Nanobody variants against a lactoylglutathione lyase relative

The target is a predicted enzyme related to lactoylglutathione lyase, from Pseudomonadota.

Target sequence: MSQHEKLNYVEFGSTDLSATKAFFKAVFGWTFTDYGDQYTAFENQGLDGGFYQSDKVNTVENGGALLVLYSDSLAMTYDKVVNNGGTIVQDTFEFPGGYRFHFTEPSGNEFAVWSKTNS

Starting nanobody binder, numbered sequentially: EVQVVESGGGLVQPGGSLRLSCAASGFPSSFRIFWMAWYRQAPGNQHERVAIIFQFGAIKYRDSVKGRFTISRDNAKNTGYLQMNSLKSEDTAVYYCATILLNAENPKDYSTYWGQGTQVTVSS

Folding the sequences together gives this model.
Amino acid sequence: MSQHEKLNYVEFGSTDLSATKAFFKAVFGWTFTDYGDQYTAFENQGLDGGFYQSDKVNTVENGGALLVLYSDSLAMTYDKVVNNGGTIVQDTFEFPGGYRFHFTEPSGNEFAVWSKTNS
Amino acid sequence: EVQVVESGGGLVQPGGSLRLSCAASGFPSSFRIFWMAWYRQAPGNQHERVAIIFQFGAIKYRDSVKGRFTISRDNAKNTGYLQMNSLKSEDTAVYYCATILLNAENPKDYSTYWGQGTQVTVSS
């Protein structure tokens, strides 16, 4: 439910919508609504959002926001990322809240996953 | 009957300008344009996306038209536009408008529409 003046929606470009959808479906169980062949939307993943067909994607190096997913098992999520077409761009490291890694999904958008433990 | 109609094509010399319009009509008042795109097709070629504008204002252009073409839309009129400046002979094509219309009261109720095309000819 939308709340007054809270973050409500996020959008990314994707160079390959089909590959992006397949990755998020396989790794995180996301489902998508396709608005033609140029846009796909997801909902209820902590935030609603969409991917649009683009030649530009979101990375931290290029000044983009970093979206961070939580996992109960960092090792299991790491393996799913690698086995489903993701690329690790910053391997697992410790930070004050736990452990985190960064990856790019197949079209190149950068995300991170964190957990309290490295297991 | 839902219609998507392009207009504004014509014959122009290199360096000239044209403004294309894409008007959507014949749908219930709860429907909105979700995204609108211009495609073009020259004889013997496949169609290619020229420009697109998305629901929250993200805009993408084909590299060959960037800086020369500007896409826009007027949601109150359910109309999109393509301002084409500094036209070149390579821009000669039939230009098609494509759009997603969705029901704002039920966004999973949507359909894709294409216009019939408008000819743009750039020749000296």
């Amino acid at each position: 439910m939308s709340q007054h003046e809270k973050l409500n929606y996020v959008e990314f470009g994707s160079t390959d919508l089909s590959a992006t959808k397949a990755f998020f479906k396989a790794v995180f169980g996301w489902t998508f609504t396709d608005y033609g062949d140029q846009y796909t939307a997801f909902e209820n993943q902590g935030l609603d959002g969409g991917f649009y067909q683009s030649d530009k994607v979101n990375t931290v190096e290029n000044g983009g926001a970093l979206l961070v997913l939580y996992s109960d098992s960092l090792a299991m999520t790491y393996d799913k990322v690698v086995n489903n077409g993701g690329t690790i761009v910053q391997d697992t490291f410790e930070f004050p809240g736990g452990y985190r890694f960064h990856f790019t999904e197949p079209s190149g958008n950068e995300f991170a996953v964190w957990s309290k433990t490295n297991s | 009957e839902v219609q998507v109609v392009e207009s504004g094509g014509g014959l122009v010399q290199p360096g000239g300008s044209l403004r294309l319009s894409c008007a959507a009509s014949g749908f219930p008042s709860s429907f909105r344009i979700f995204w609108m795109a211009w495609y073009r097709q020259a004889p013997g070629n496949q169609h290619e996306r020229v420009a697109i504008i998305f629901q929250f204002g993200a805009i993408k252009y084909r590299d060959s038209v960037k800086g020369r073409f500007t896409i826009s839309r007027d949601n109150a009129k359910n109309t999109g536009y393509l301002q084409m400046n500094s036209l070149k002979s390579e821009d000669t094509a039939v230009y098609y408008c494509a759009t997603i219309l969705l029901n704002a009261e039920n966004p999973k109720d949507y359909s894709t529409y294409w216009g019939q095309g408008t000819q743009v000819t750039v020749s000296s």

All structures and binding changes here are computed, not measured.

1. Problem: Binder Lys60 hydrogen-bonds to target Ser54 and pairs with Asp55; binder Leu102 touches target Tyr35. Do Lys60Asp and Leu102Val strengthen, weaken or preserve binding? Solution: They strengthen it, by this estimate, and both enter the working design. Asp60 keeps Ser54 but loses the salt bridge, while Val102 keeps Tyr35. Binder Arg49 gains a hydrogen bond to target Gln53's backbone, which may help, though bonds elsewhere disappear.

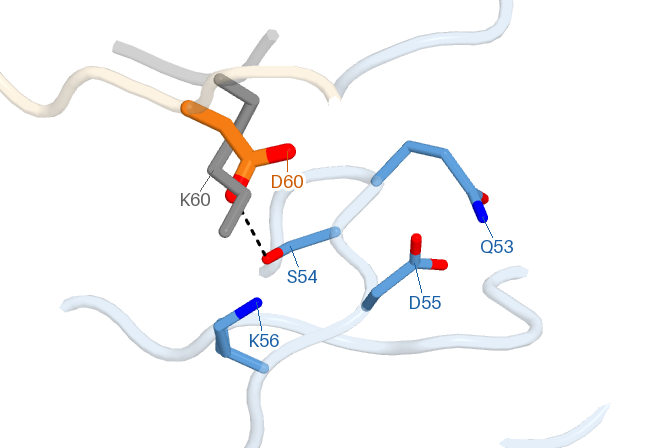
Lys60Asp, with the old side chain gray, the new orange, and target Gln53, Ser54, Asp55 and Lys56 blue. Dashes in these pictures mark polar contacts in a single prediction; the description keeps to bonds found in a majority of the models.

2. Problem: Binder Phe34 meets target Tyr35 and Tyr39; Phe54 meets target Gln38, Tyr39 and Tyr52; Phe56 meets target Tyr9 and Glu11. Does the Phe34Ile, Phe54Val, Phe56Ile variant hold on more tightly? Solution: Seemingly not; its predicted grip loosens greatly. Most partners remain, suggesting that small branched side chains cover them less well than rings do.

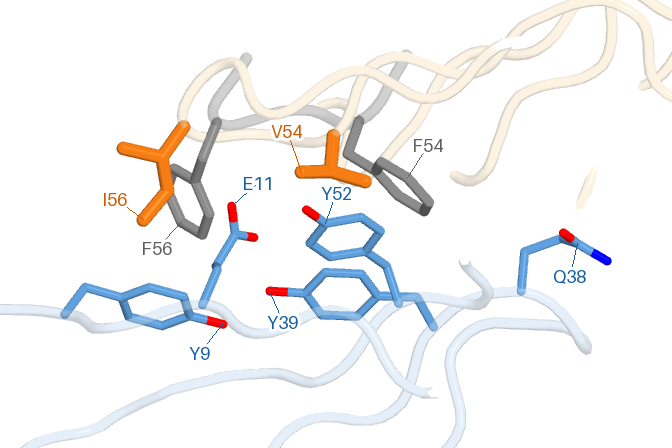
Phe54Val and Phe56Ile beside target Tyr9, Glu11, Tyr39 and Tyr52.

3. Problem: Binder Ile52 and Phe54 both rest against target Gln38. Does the Ile52Asn, Phe54Gly variant bind more tightly than the working design? Solution: No; predicted binding is far weaker. No reliable bound arrangement emerges, plausibly because so much nonpolar surface is gone.

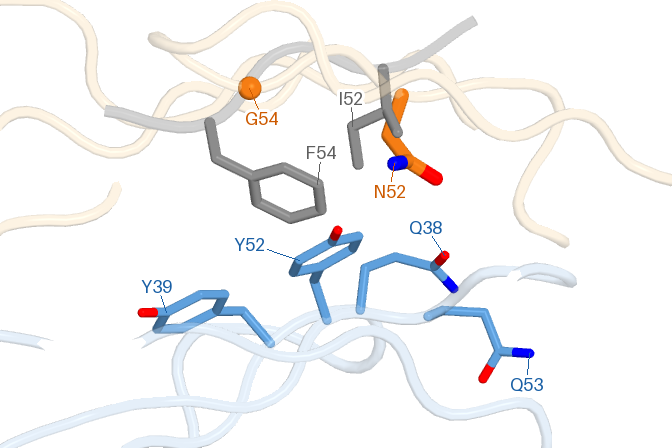
Phe54Gly and Ile52Asn near target Gln38, Tyr39 and Tyr52.

4. Problem: Binder Trp35 hydrogen-bonds to target Tyr35's backbone, Pro107 grazes that residue, and Phe54 covers target Gln38, Tyr39 and Tyr52. Which way do Trp35Tyr, Phe54Trp and Pro107Val shift affinity? Solution: Downward; predicted affinity drops. The new tyrosine and valine both make hydrogen bonds, but Trp54 retains only target Tyr52, so its larger ring may fit poorly.

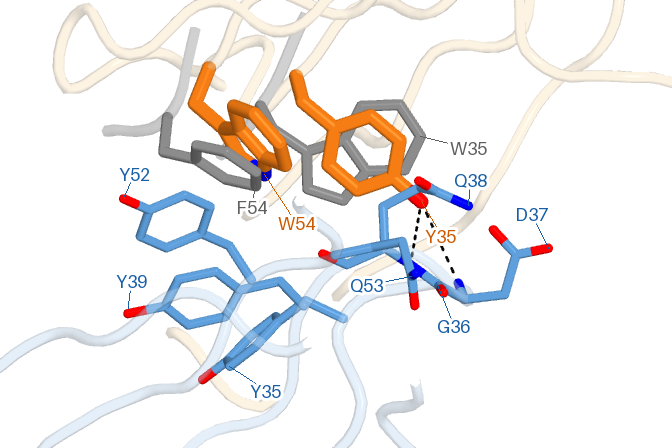
Trp35Tyr and Phe54Trp near target Tyr35, Asp37, Gln38 and Tyr52.

5. Problem: Binder Ile100, Val102 and Tyr110 gather around target Tyr35, and Tyr110 hydrogen-bonds to target Asp34's backbone. Do Ile100Arg, Val102Ile and Tyr110Arg strengthen, weaken or preserve binding? Solution: They weaken it severely, by this estimate. The binder cannot be placed with confidence; two charged arginines probably suit this hydrophobic cluster badly.

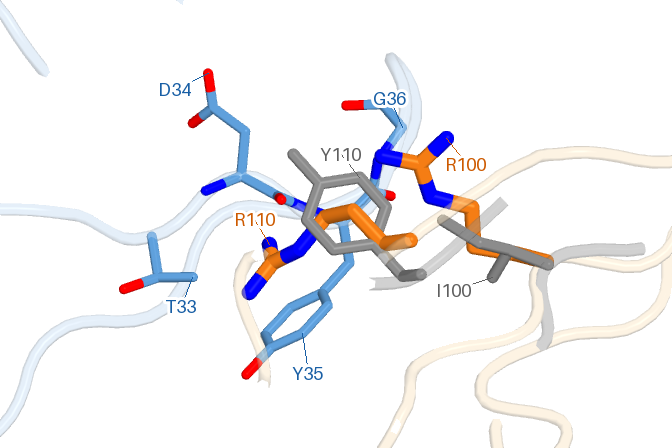
Tyr110Arg and Ile100Arg, overlaid on the working design's pose, near target Asp34 and Tyr35.

6. Problem: Binder Phe56 touches target Tyr9 and Glu11, and binder Ile100 touches target Tyr35. Does the Phe56Gly, Ile100Phe variant hold on more tightly? Solution: Seemingly not; its modelled grip loosens. Gly56 has no lasting contact. Phe100 adds target Gly36, but binder Tyr110 loses its hydrogen bond to target Asp34. Either loss could matter.

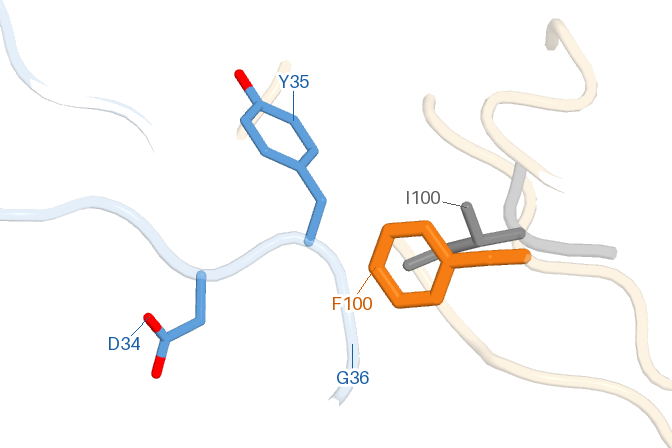
Ile100Phe beside target Asp34, Tyr35 and Gly36.

7. Problem: Starting from those same Phe56 and Ile100 contacts, does the Phe56Tyr, Ile100Trp variant bind more tightly than the working design? Solution: No; computed binding is weaker. Tyr56 keeps target Tyr9 but loses Glu11. Trp100 reaches target Gly36, and binder Tyr110 again loses its bond, suggesting that a ring at position 100 crowds it.

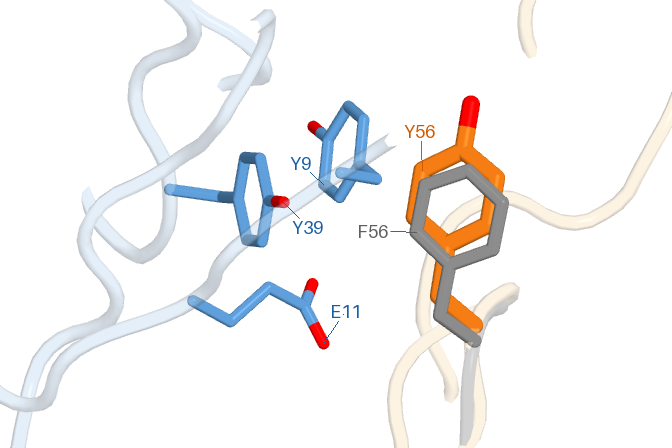
Phe56Tyr beside target Tyr9, Glu11 and Tyr39.

8. Problem: Binder Phe54 lies against target Gln38, Tyr39 and Tyr52, while Asp60 and Tyr110 hydrogen-bond to target Ser54 and Asp34, respectively. Which way do Phe54Tyr, Asp60Asn and Tyr110Leu shift affinity? Solution: Downward; predicted affinity drops steeply. The complex is too uncertain to interpret, though leucine's lack of a ring and hydroxyl may contribute.

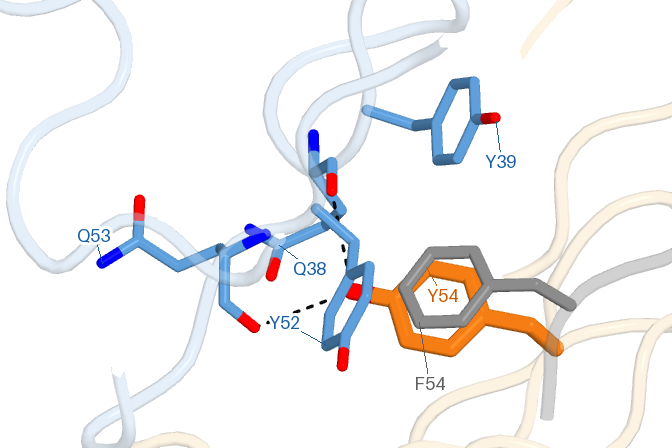
Phe54Tyr near target Gln38, Tyr39 and Tyr52.

9. Problem: Binder Trp35 hydrogen-bonds to target Tyr35, Ile100 leans on it, and Thr112 brushes target Gly36. Do Trp35Phe, Ile100Leu and Thr112Glu strengthen, weaken or preserve binding? Solution: They strengthen it, by this estimate, and all three join the working design. Phe35 still touches target Gln38 but loses the hydrogen bond, and Glu112 sits near the likewise negative target Asp37. These contacts do not explain the gain; perhaps Leu100 fits target Tyr35 better.

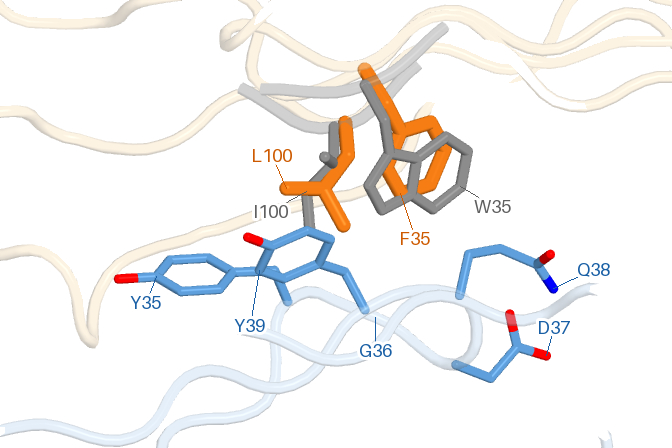
Trp35Phe and Ile100Leu near target Tyr35, Gly36 and Gln38.

10. Problem: Binder Gln55 and Ser111 have no stable target contacts. Does the Gln55Met, Ser111Ala variant hold on more tightly? Solution: Seemingly not; its predicted grip loosens. Neither replacement engages the target, so the effect may be indirect: binder Phe56 leaves target Tyr9, although binder Lys66 gains a salt bridge to target Asp55.

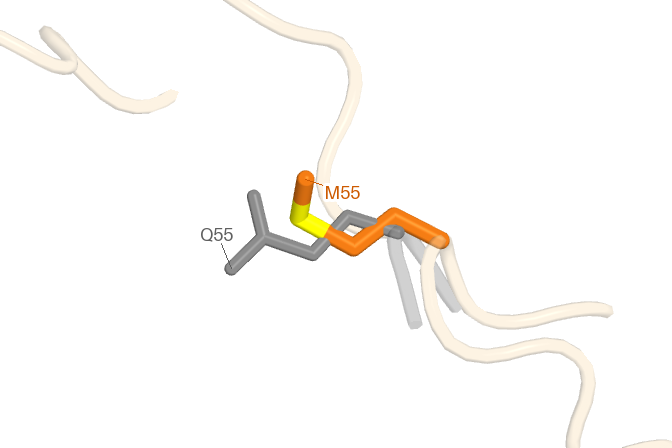
Gln55Met, with no target residue close enough to draw.

11. Problem: Binder Phe34 contacts target Tyr35 and Tyr39, and binder Phe35 contacts target Gln38. Does the Phe34Asn, Phe35Ile variant bind more tightly than the working design? Solution: No; modelled binding is much weaker. Both replacements only skim the target, probably leaving space that the rings fill.

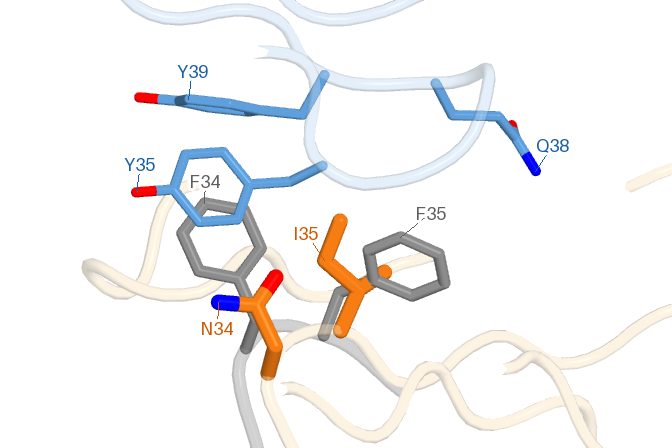
Phe35Ile and Phe34Asn near target Tyr35, Gln38 and Tyr39.

12. Problem: Binder Phe56 meets target Tyr9 and Glu11; binder Asp60 hydrogen-bonds to target Ser54 and now pairs with target Lys56. Which way do Phe56Met and Asp60Thr shift affinity? Solution: Downward; expected affinity falls sharply. Met56 trades target Tyr9 for Tyr39. Thr60 touches target Tyr52 and Ser54 without the hydrogen bond or salt bridge, likely part of the cost.

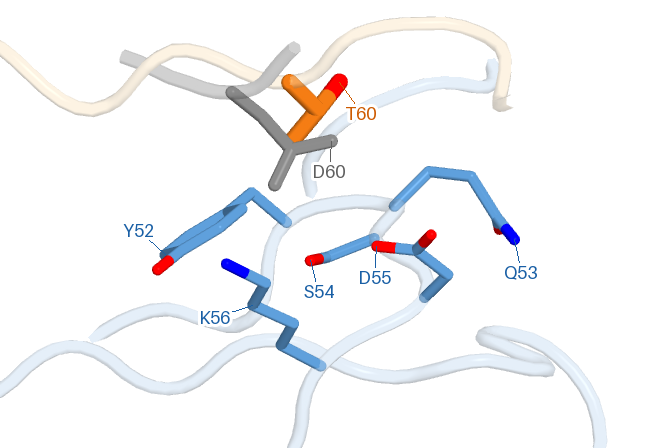
Asp60Thr beside target Tyr52, Ser54 and Lys56.

13. Problem: Binder Ala58 touches target Tyr52, and Leu100 touches target Tyr35. Do Ala58Tyr and Leu100Ile strengthen, weaken or preserve binding? Solution: They weaken it greatly, by this estimate. Both contacts persist and Tyr58 hydrogen-bonds to target Ser54, but binder Asp60 and Arg49 lose their bonds to target Ser54 and Gln53. The bulky tyrosine may displace its neighbours.

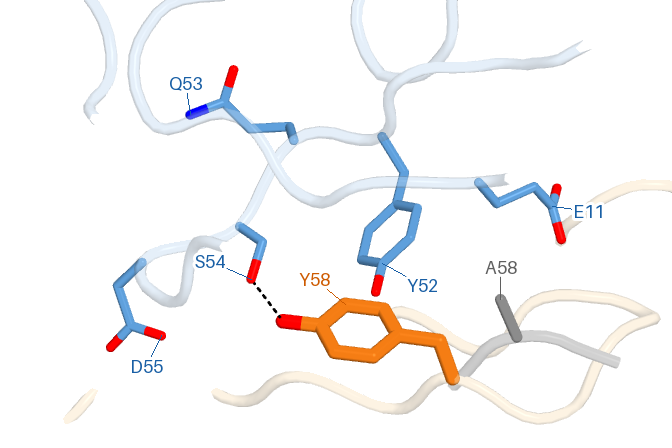
Ala58Tyr beside target Tyr52, Gln53 and Ser54.

14. Problem: Binder Phe56 meets target Tyr9 and Glu11, Tyr61 grazes target Lys56, and Leu100 meets target Tyr35. Does the Phe56Tyr, Tyr61Ala, Leu100Tyr variant hold on more tightly? Solution: Seemingly not; its computed grip loosens. Tyr56 loses Glu11, while Ala61 stays peripheral. Tyr100 hydrogen-bonds to target Gly36, but binder Tyr110 leaves target Asp34, again suggesting crowding.

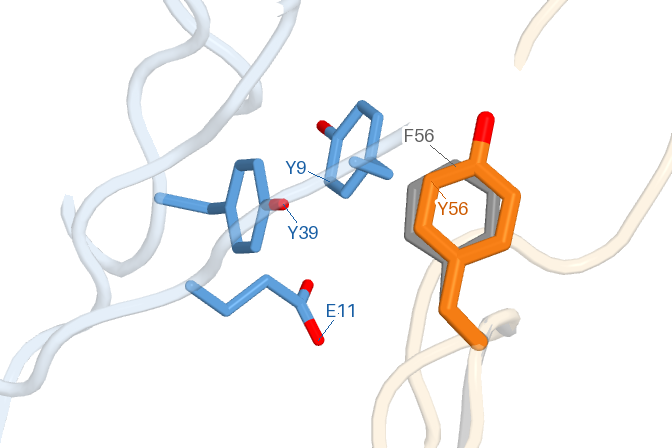
Phe56Tyr near target Tyr9, Glu11 and Tyr39.

15. Problem: Binder Ala104 and Ser111 make no lasting target contact. Does the Ala104Glu, Ser111Tyr variant bind more tightly than the working design? Solution: No, predicted binding is essentially unchanged, presumably because neither replacement engages the target. Neither is kept.

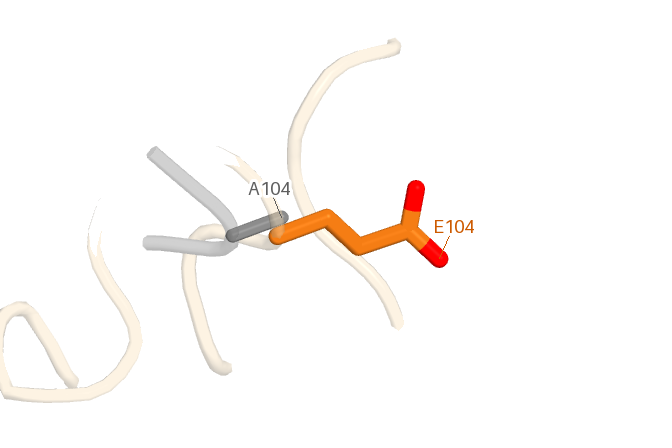
Ala104Glu, with no target residue near enough to show.

16. Problem: Binder Phe35 rests on target Gln38, and Ala58 on target Tyr52. Which way do Phe35Trp and Ala58Ser shift affinity? Solution: Upward; predicted affinity rises, and both edits are kept. Trp35 regains its hydrogen bond to target Tyr35's backbone, while Ser58 trades Tyr52 for a hydrogen bond to target Glu11. Either donor could account for the gain.

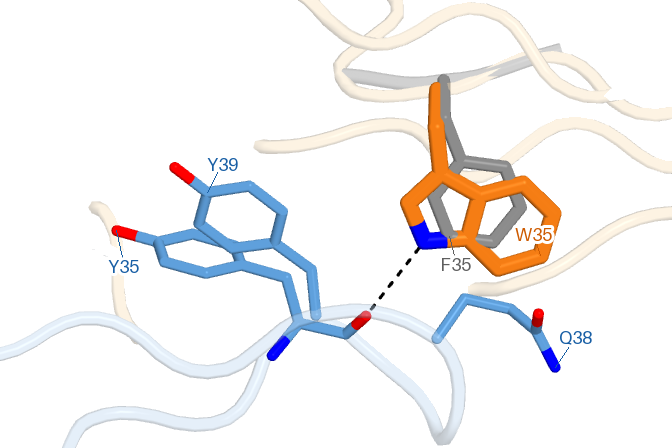
Phe35Trp beside target Tyr35, Gln38 and Tyr39.

Design 16 is the best overall, differing from the start by Ala58Ser, Lys60Asp, Ile100Leu, Leu102Val and Thr112Glu. It is predicted to bind far better than the start, with moderate confidence in the modelled interface.

Final sequence: EVQVVESGGGLVQPGGSLRLSCAASGFPSSFRIFWMAWYRQAPGNQHERVAIIFQFGSIDYRDSVKGRFTISRDNAKNTGYLQMNSLKSEDTAVYYCATLLVNAENPKDYSEYWGQGTQVTVSS

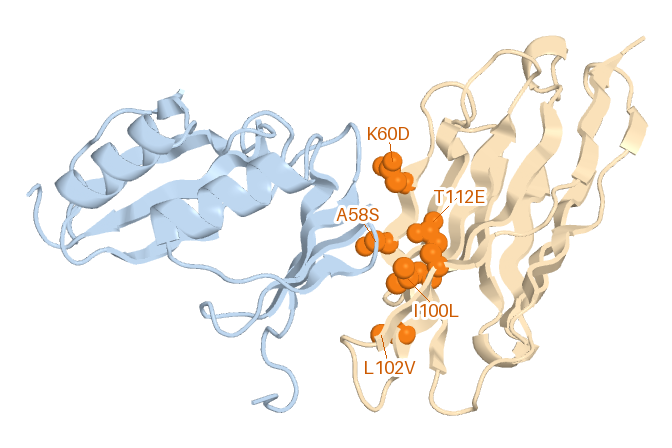
The final complex, with the target pale blue, the binder pale orange and side chains that differ from the start as orange spheres.

The predictions favor hydrophobic packing around target Tyr35, Gln38, Tyr39 and Tyr52, although grouped edits leave each position's share uncertain. On the binder, that means rings at Phe34, Trp35, Phe54 and Tyr110, aliphatic side chains at Ile52, Leu100 and Val102, and Phe56 against target Tyr9. They also favor hydrogen bonds from binder Trp35 to target Tyr35, Arg49 to target Gln38 and Gln53, a small Ser58 to target Glu11, and Asp60 to target Ser54. They disfavor designs that strip away the binder's interface rings, replace Phe54, Phe56 or Asp60, add bulk at position 58, or put a ring or arginine at position 100.